# Nanobody substitutions against a Vitreimonas copper-binding protein

The target is a copper-binding protein from Vitreimonas sp., or possibly one domain of it.

Target sequence: VPQSAEGVGVVRAIDARNNRITIAHEPIPALGWPSMVMAFQVHSADLLTGIAVGNRVNFTLVNHNGQPMVSALQAQR

The binder is a nanobody (VHH), numbered sequentially rather than by an antibody scheme.

Starting design: QVQLVESGGGLVQAGGSLRLSCAASGFTSGILMMAWYRQAPGKEREWVAAIIVSGGDTKYADSVKGRFTISRDNAKNTVYLQMNSLKPEDTAVYYCYVVRWRGYWGQGTQVTVSA

The site spans the target's N-terminus (V1 to S4), the stretch from L31 to F40, and the strands and turn from L61 to P68. Nothing here is measured: structures and effects on binding are all model predictions.

Each candidate is built on the template, the best design so far, and its substitutions carry forward only if it improves on that template. Substituted residues belong to the binder, and the residues they contact belong to the target.

## G30E, Y97M, W101S and G103K

In CDR1, G30 grazes Q67. In CDR3, Y97 rests on G32 and P34 and hydrogen-bonds to the G32 backbone, while G103 makes a backbone hydrogen bond with L31. W101 fills a pocket lined by Q3, S4, L31, L61, V62, N63 and P68, and hydrogen-bonds to P2 and W33.

This candidate is a weaker predicted binder than the template and has no reliable pose. Serine probably leaves the pocket empty, though any of the substitutions could contribute.

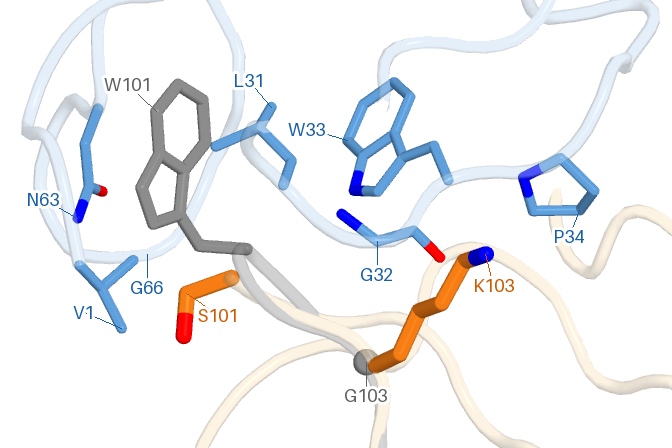
W101S and G103K laid onto the template's pose near target L31, W33 and N63, with old side chains gray, new ones orange and target residues blue. The close-ups each come from a single predicted structure, whose polar contacts are dashed; some don't hold up in repeat predictions, and the text doesn't count them.

## G30S, L32F, R100D and W101L

L32 in CDR1 lies against W33 and P68, and R100 in CDR3 brushes W33 and G66. G30 and W101 sit as above.

When these substitutions are modeled, the complex is destabilized, with no dependable pose. Leucine may be too small to replace the pocket's ring, but its effect is not isolated.

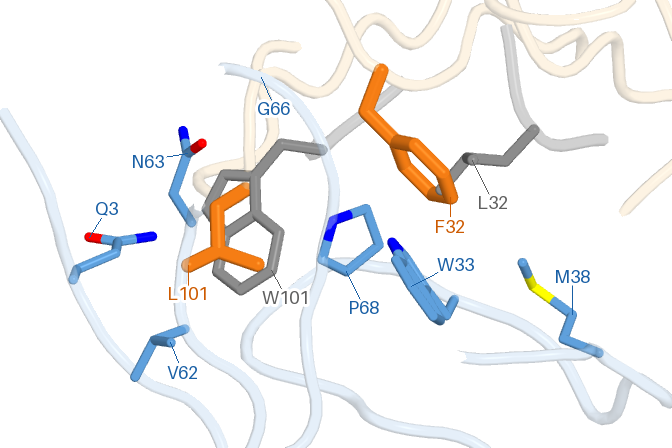
W101L and L32F with target W33, M38, V62 and P68.

## K59R and V99T

K59 in CDR2 only grazes V37, and V99 in CDR3 sits against W33.

The predicted effect is inconsequential. R59 finds no lasting contact, and T99 keeps a faint one with W33. Both substitutions are conservative, which may explain the tolerance.

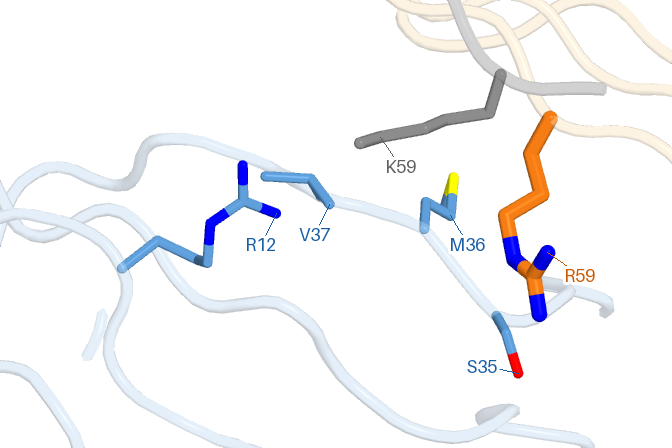
K59R with target S35, M36 and V37.

## I52Y, K59F, Y97K and R100K

I52 in CDR2 contacts M36 and M38, and Y97 covers G32 and P34. K59 and R100 touch the target only lightly.

Binding drops, per the model, and the pose becomes uncertain. A charged lysine beside P34, or a bulky tyrosine against the methionines, could be responsible.

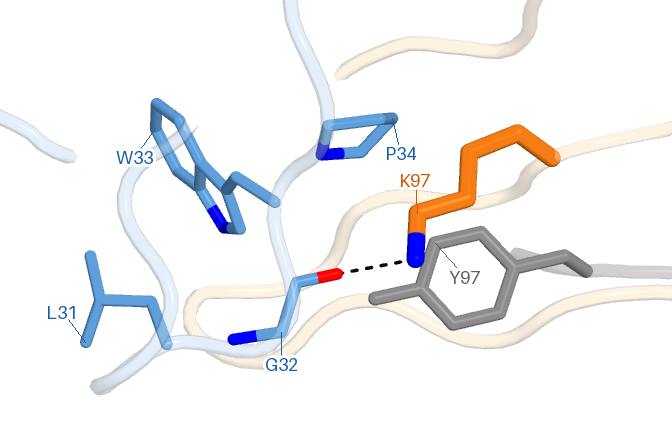
Y97K with target G32, W33 and P34.

## Y97L

Y97 uses its ring against G32 and P34 and its hydroxyl against the G32 backbone.

This variant is predicted to bind more tightly and becomes the template. L97 keeps the P34 contact, and its neighbors gain others: binder Y37 and W105 hydrogen-bond to the backbones of target S35 and G32, respectively, and binder V99 reaches target M36. The smaller side chain may let this face settle differently.

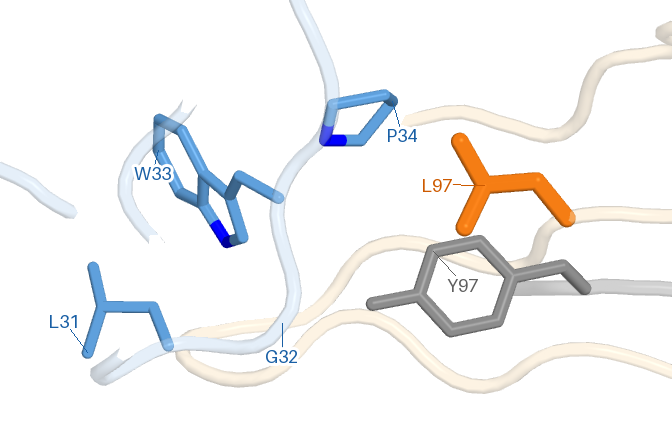
Y97L with target L31, G32 and P34.

## L32V and G103S

L32 now rests on P68, and G103 pairs its backbone with that of L31.

Under these substitutions, the interface is expected to weaken. S103 adds a hydrogen bond to the G32 backbone, but V32 only skims M38, Q67 and P68. Lost packing from the shorter valine plausibly outweighs the new bond.

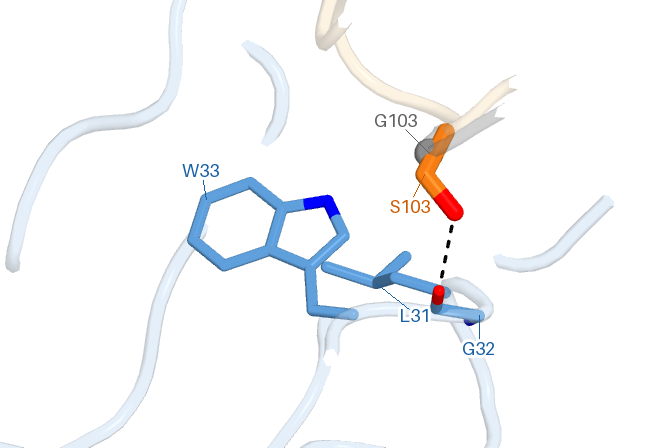
G103S with target L31, G32 and W33.

## L97V, V99A, R100K and R102F

In CDR3, L97 contacts P34, V99 contacts W33 and M36, R100 brushes W33, and R102 lies against V1.

The candidate is a far weaker predicted binder, with no settled pose. Shortening both L97 and V99 may strip away nonpolar packing, although the other substitutions cannot be excluded.

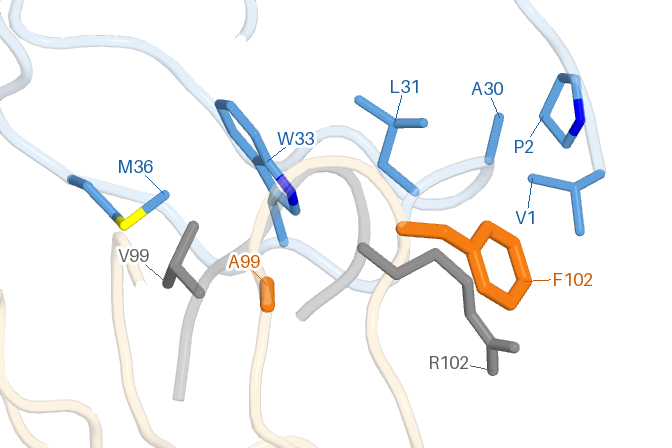
R102F and V99A with target V1, P2, W33 and M36.

## L32W, R100D, W101F and G103S

L32 touches P68, R100 grazes W33, W101 occupies the pocket, and G103 bonds to the L31 backbone.

The modeled complex is stabilized, and this candidate becomes the template. W32 spreads across W33, M38, F40, Q67 and P68. F101 keeps the pocket contacts and the bond to W33, trading the P2 hydrogen bond for a backbone bond with G66. S103 fits against G32 and hydrogen-bonds to the L31 and G32 backbones, while D100 hardly touches G66.

The neighboring contacts gained with Y97L disappear. Broader aromatic packing is a likely source of the improvement, but no single substitution can take the credit.

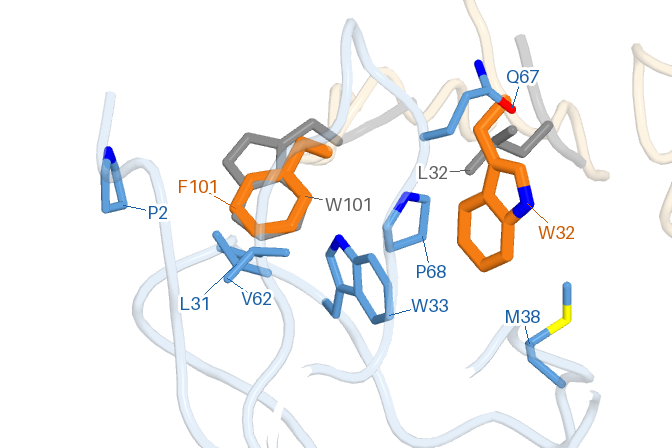
W101F and L32W with target L31, W33, M38, V62 and P68.

## L97Y and V99N

L97 rests on P34, and V99 on W33.

The model finds this pair beneficial, making it the new template. Y97 and N99 keep the same partners, while binder M33 loses target M36 and binder S103 loses its side-chain bond to target L31. The contacts do not explain the gain. Since leucine was favored earlier, the preference at position 97 may depend on its surroundings.

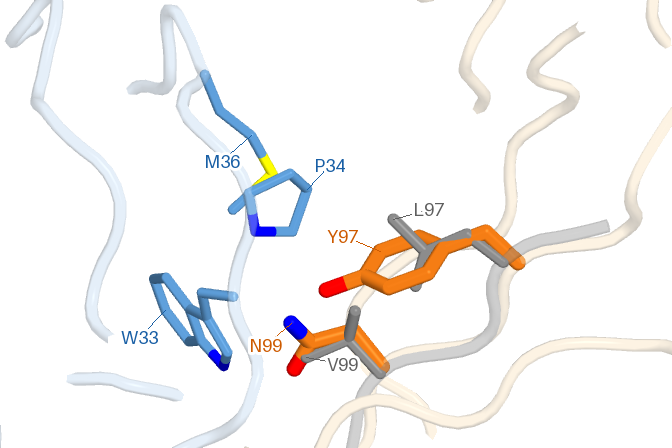
L97Y and V99N with target W33, P34 and M36.

## S29H and F101M

S29 in CDR1 skims N65 and G66, and F101 fills the pocket.

Predicted binding falls sharply. H29 reaches V1, but M101 retains only N63, P68 and the backbone bond to W33. Binder W32 loses target F40, while binder M33 regains target M36. A flexible methionine probably cannot fill the pocket as a flat ring does.

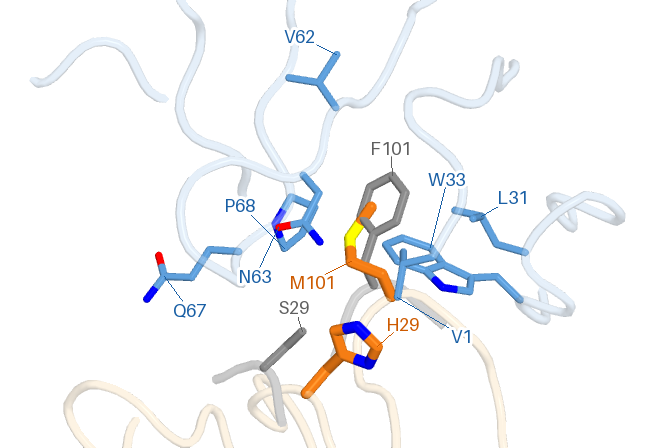
F101M and S29H with target V1, W33, N63 and P68.

## S29A

S29 sits at the rim, in light contact with N65 and G66.

The variant is predicted to bind about as tightly as the template. A29 still brushes G66, which suggests that the serine hydroxyl contributes little.

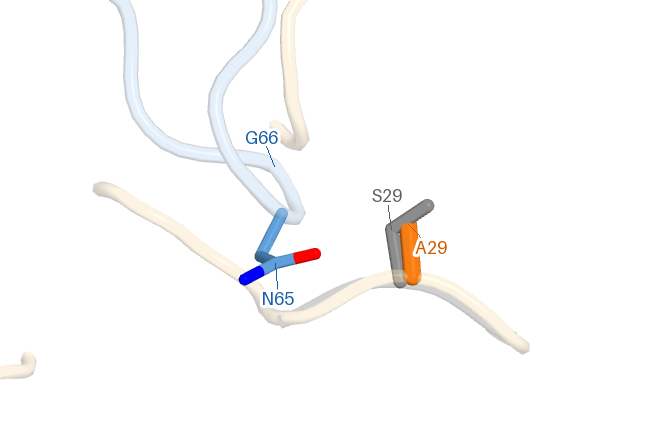
S29A with target N65 and G66.

## G30E and N99G

In this template, G30 makes a backbone hydrogen bond with N65, and N99 lies against W33.

The interface is expected to become much weaker, and no trustworthy pose emerges. Glutamate may disturb a loop shape that relies on glycine, while G99 has no side chain to offer W33.

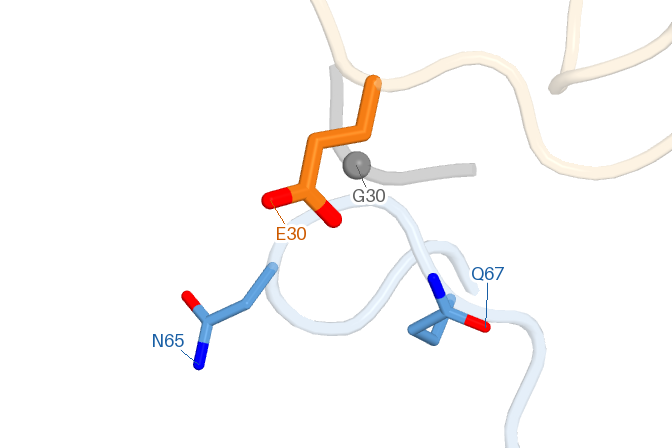
G30E with target N65 and Q67.

## K59R and F101I

K59 now hydrogen-bonds to the V37 backbone, and F101 holds the pocket.

This is a far weaker predicted binder, without a reliable pose. Branched isoleucine is probably a poor match for the ring's space. K59R was tolerated earlier, but K59 had no hydrogen bond to lose then, so it may also contribute.

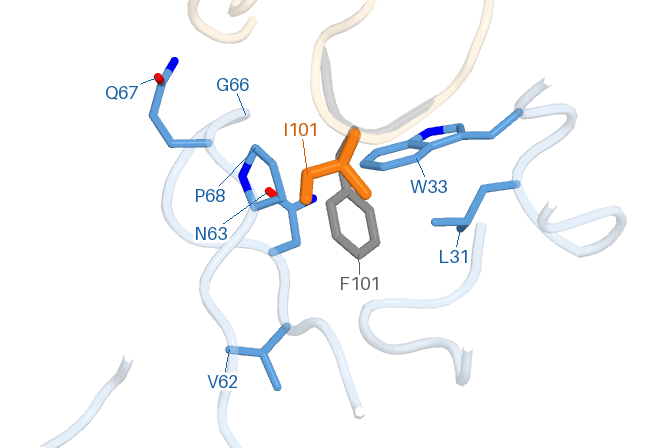
F101I laid onto the template's pose near target L31, V62, N63 and P68.

## S29T, I31H, N99V and R102L

S29 skims N65 and G66, and I31 in CDR1 hydrogen-bonds through its backbone to Q67. N99 contacts W33, and R102 contacts V1.

In the model, the complex is strongly destabilized. T29 and V99 keep their partners and L102 adds P2 and L31, but H31 has no lasting contact. Binder S103 trades packing on target G32 for another bond to target L31. Losing the CDR1 link to Q67 may matter more than the added nonpolar contact.

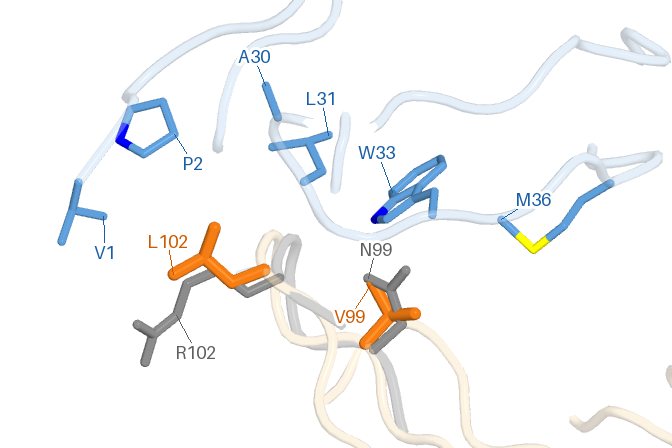
R102L and N99V with target V1, P2, L31 and W33.

## W32F, D57E, F101W and S103G

W32 covers the patch around M38 and F40, while D57 in CDR2 has no stable partner. F101 fills the pocket, and S103 sits against G32.

The computed effect is severely detrimental. F32 keeps only M38 and P68, E57 stays unengaged, and G103 loses the G32 contacts. W101 regains the P2 bond but gives up G66. The likely cause is the combined loss of several features that arrived together.

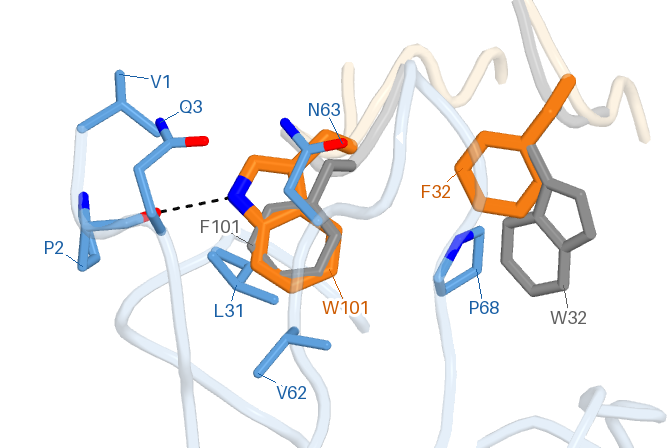
F101W and W32F with target P2, L31, V62 and P68.

## F101D

F101 lies among L31, L61, V62 and P68, with backbone bonds to W33 and G66.

Binding drops steeply, per the model, and no convincing pose remains. This lone substitution shows how much the position matters. Aspartate probably both underfills the largely nonpolar pocket and brings a charge that is costly to bury.

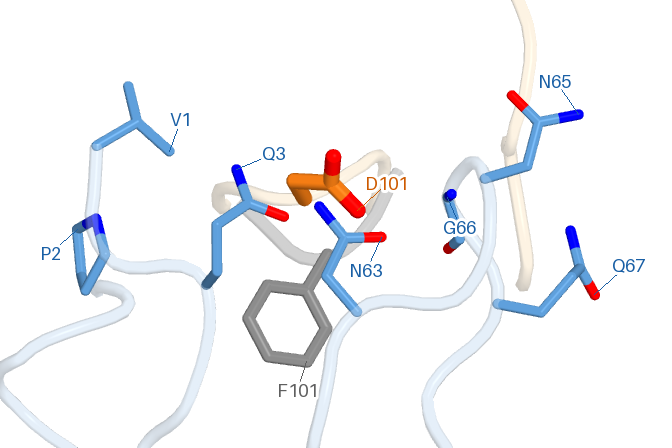
F101D laid onto the template's pose near target Q3, N63 and G66.

## G30Y, W32I, N99Y and F101I

G30 bonds to N65 and N99 touches W33, while W32 and F101 make the broadest contacts.

The variant is predicted to bind far less tightly, and its pose is unresolved. Removing both rings is a plausible cause, though the added tyrosines could also crowd the interface.

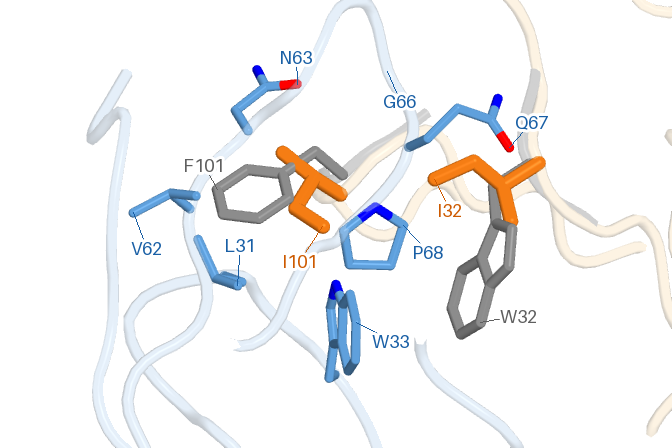
F101I and W32I laid onto the template's pose near target L31, W33, V62 and P68.

## S103E

S103 bonds to the backbones of L31 and G32 and fits closely against G32.

The interface is expected to weaken greatly, with no reliable pose. Glutamate is probably too long for this spot, and its charge would sit near backbone carbonyls.

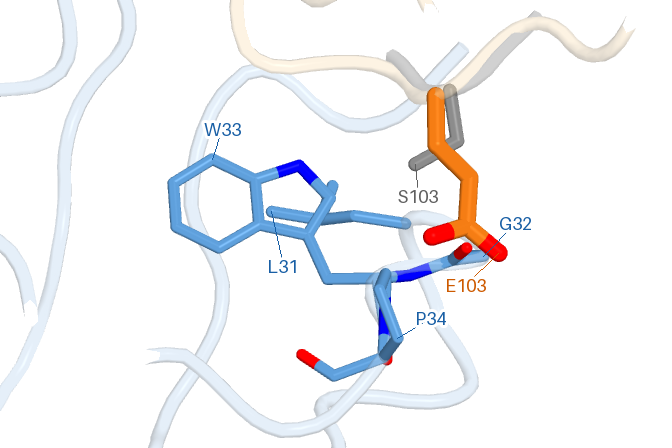
S103E laid onto the template's pose near target L31, G32 and P34.

## S103D

The same serine, tucked against G32, is replaced by the shorter acidic residue.

This candidate is also a far weaker predicted binder with no settled pose. Length alone seems not to explain glutamate's result: neither carboxylate can donate a hydrogen bond as serine's hydroxyl does, and both may be repelled by the carbonyls.

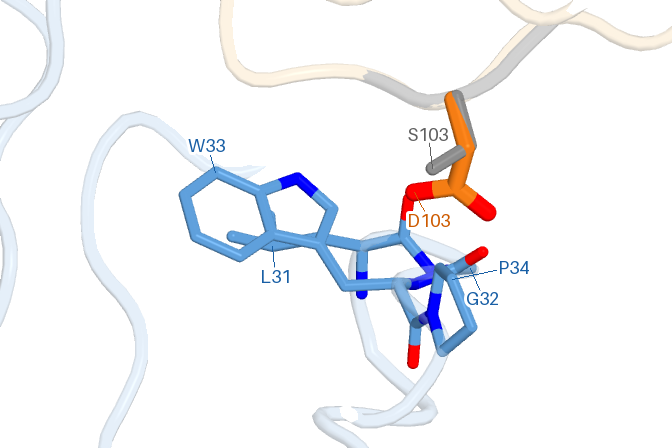
S103D laid onto the template's pose near target L31, G32 and P34.

## The resulting design

The best design is the template formed by L97Y and V99N. It differs from the start by L32W, V99N, R100D, W101F and G103S, with Y97 restored. It is predicted to bind far better than the start, and its interface is modeled with confidence.

Final sequence: QVQLVESGGGLVQAGGSLRLSCAASGFTSGIWMMAWYRQAPGKEREWVAAIIVSGGDTKYADSVKGRFTISRDNAKNTVYLQMNSLKPEDTAVYYCYVNDFRSYWGQGTQVTVSA

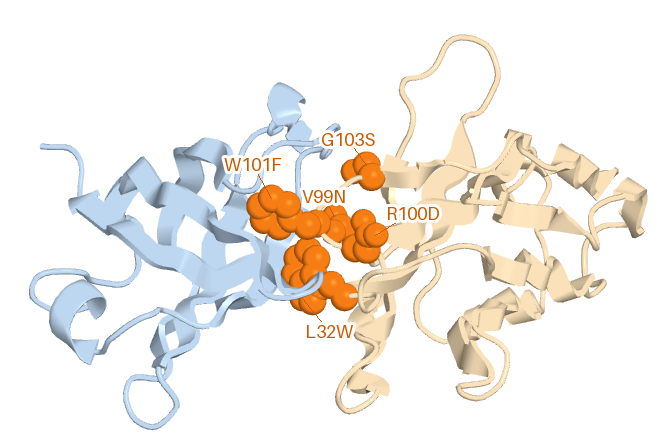
The whole final complex, with the target pale blue, the binder pale orange and side chains that differ from the start shown as orange spheres.

## What this target wants from a binder

The predictions favor an aromatic ring at binder position 101, in the pocket formed by target L31, L61, V62 and P68, with phenylalanine in the best design. They favor tryptophan at binder position 32, spanning target W33, M38 and F40, and a small, uncharged residue at 103, preferably serine, against target L31 and G32. The preferences for F101, W32 and S103 over the starting residues rest on combined substitutions.

Around this core, the best design keeps backbone bonds from binder G30 and I31 to target N65 and Q67, and a bond from binder K59 to target V37. Binder position 97 takes tyrosine or leucine against target P34, depending on context, and N99 rests on target W33. Binder position 29 tolerates alanine.

The clearest things to avoid are acidic residues at binder positions 101 and 103. Every candidate with a non-aromatic residue at 101, a replacement for G30, or a smaller side chain at 32 also has weaker predicted binding, though nearly all of them carry other substitutions too.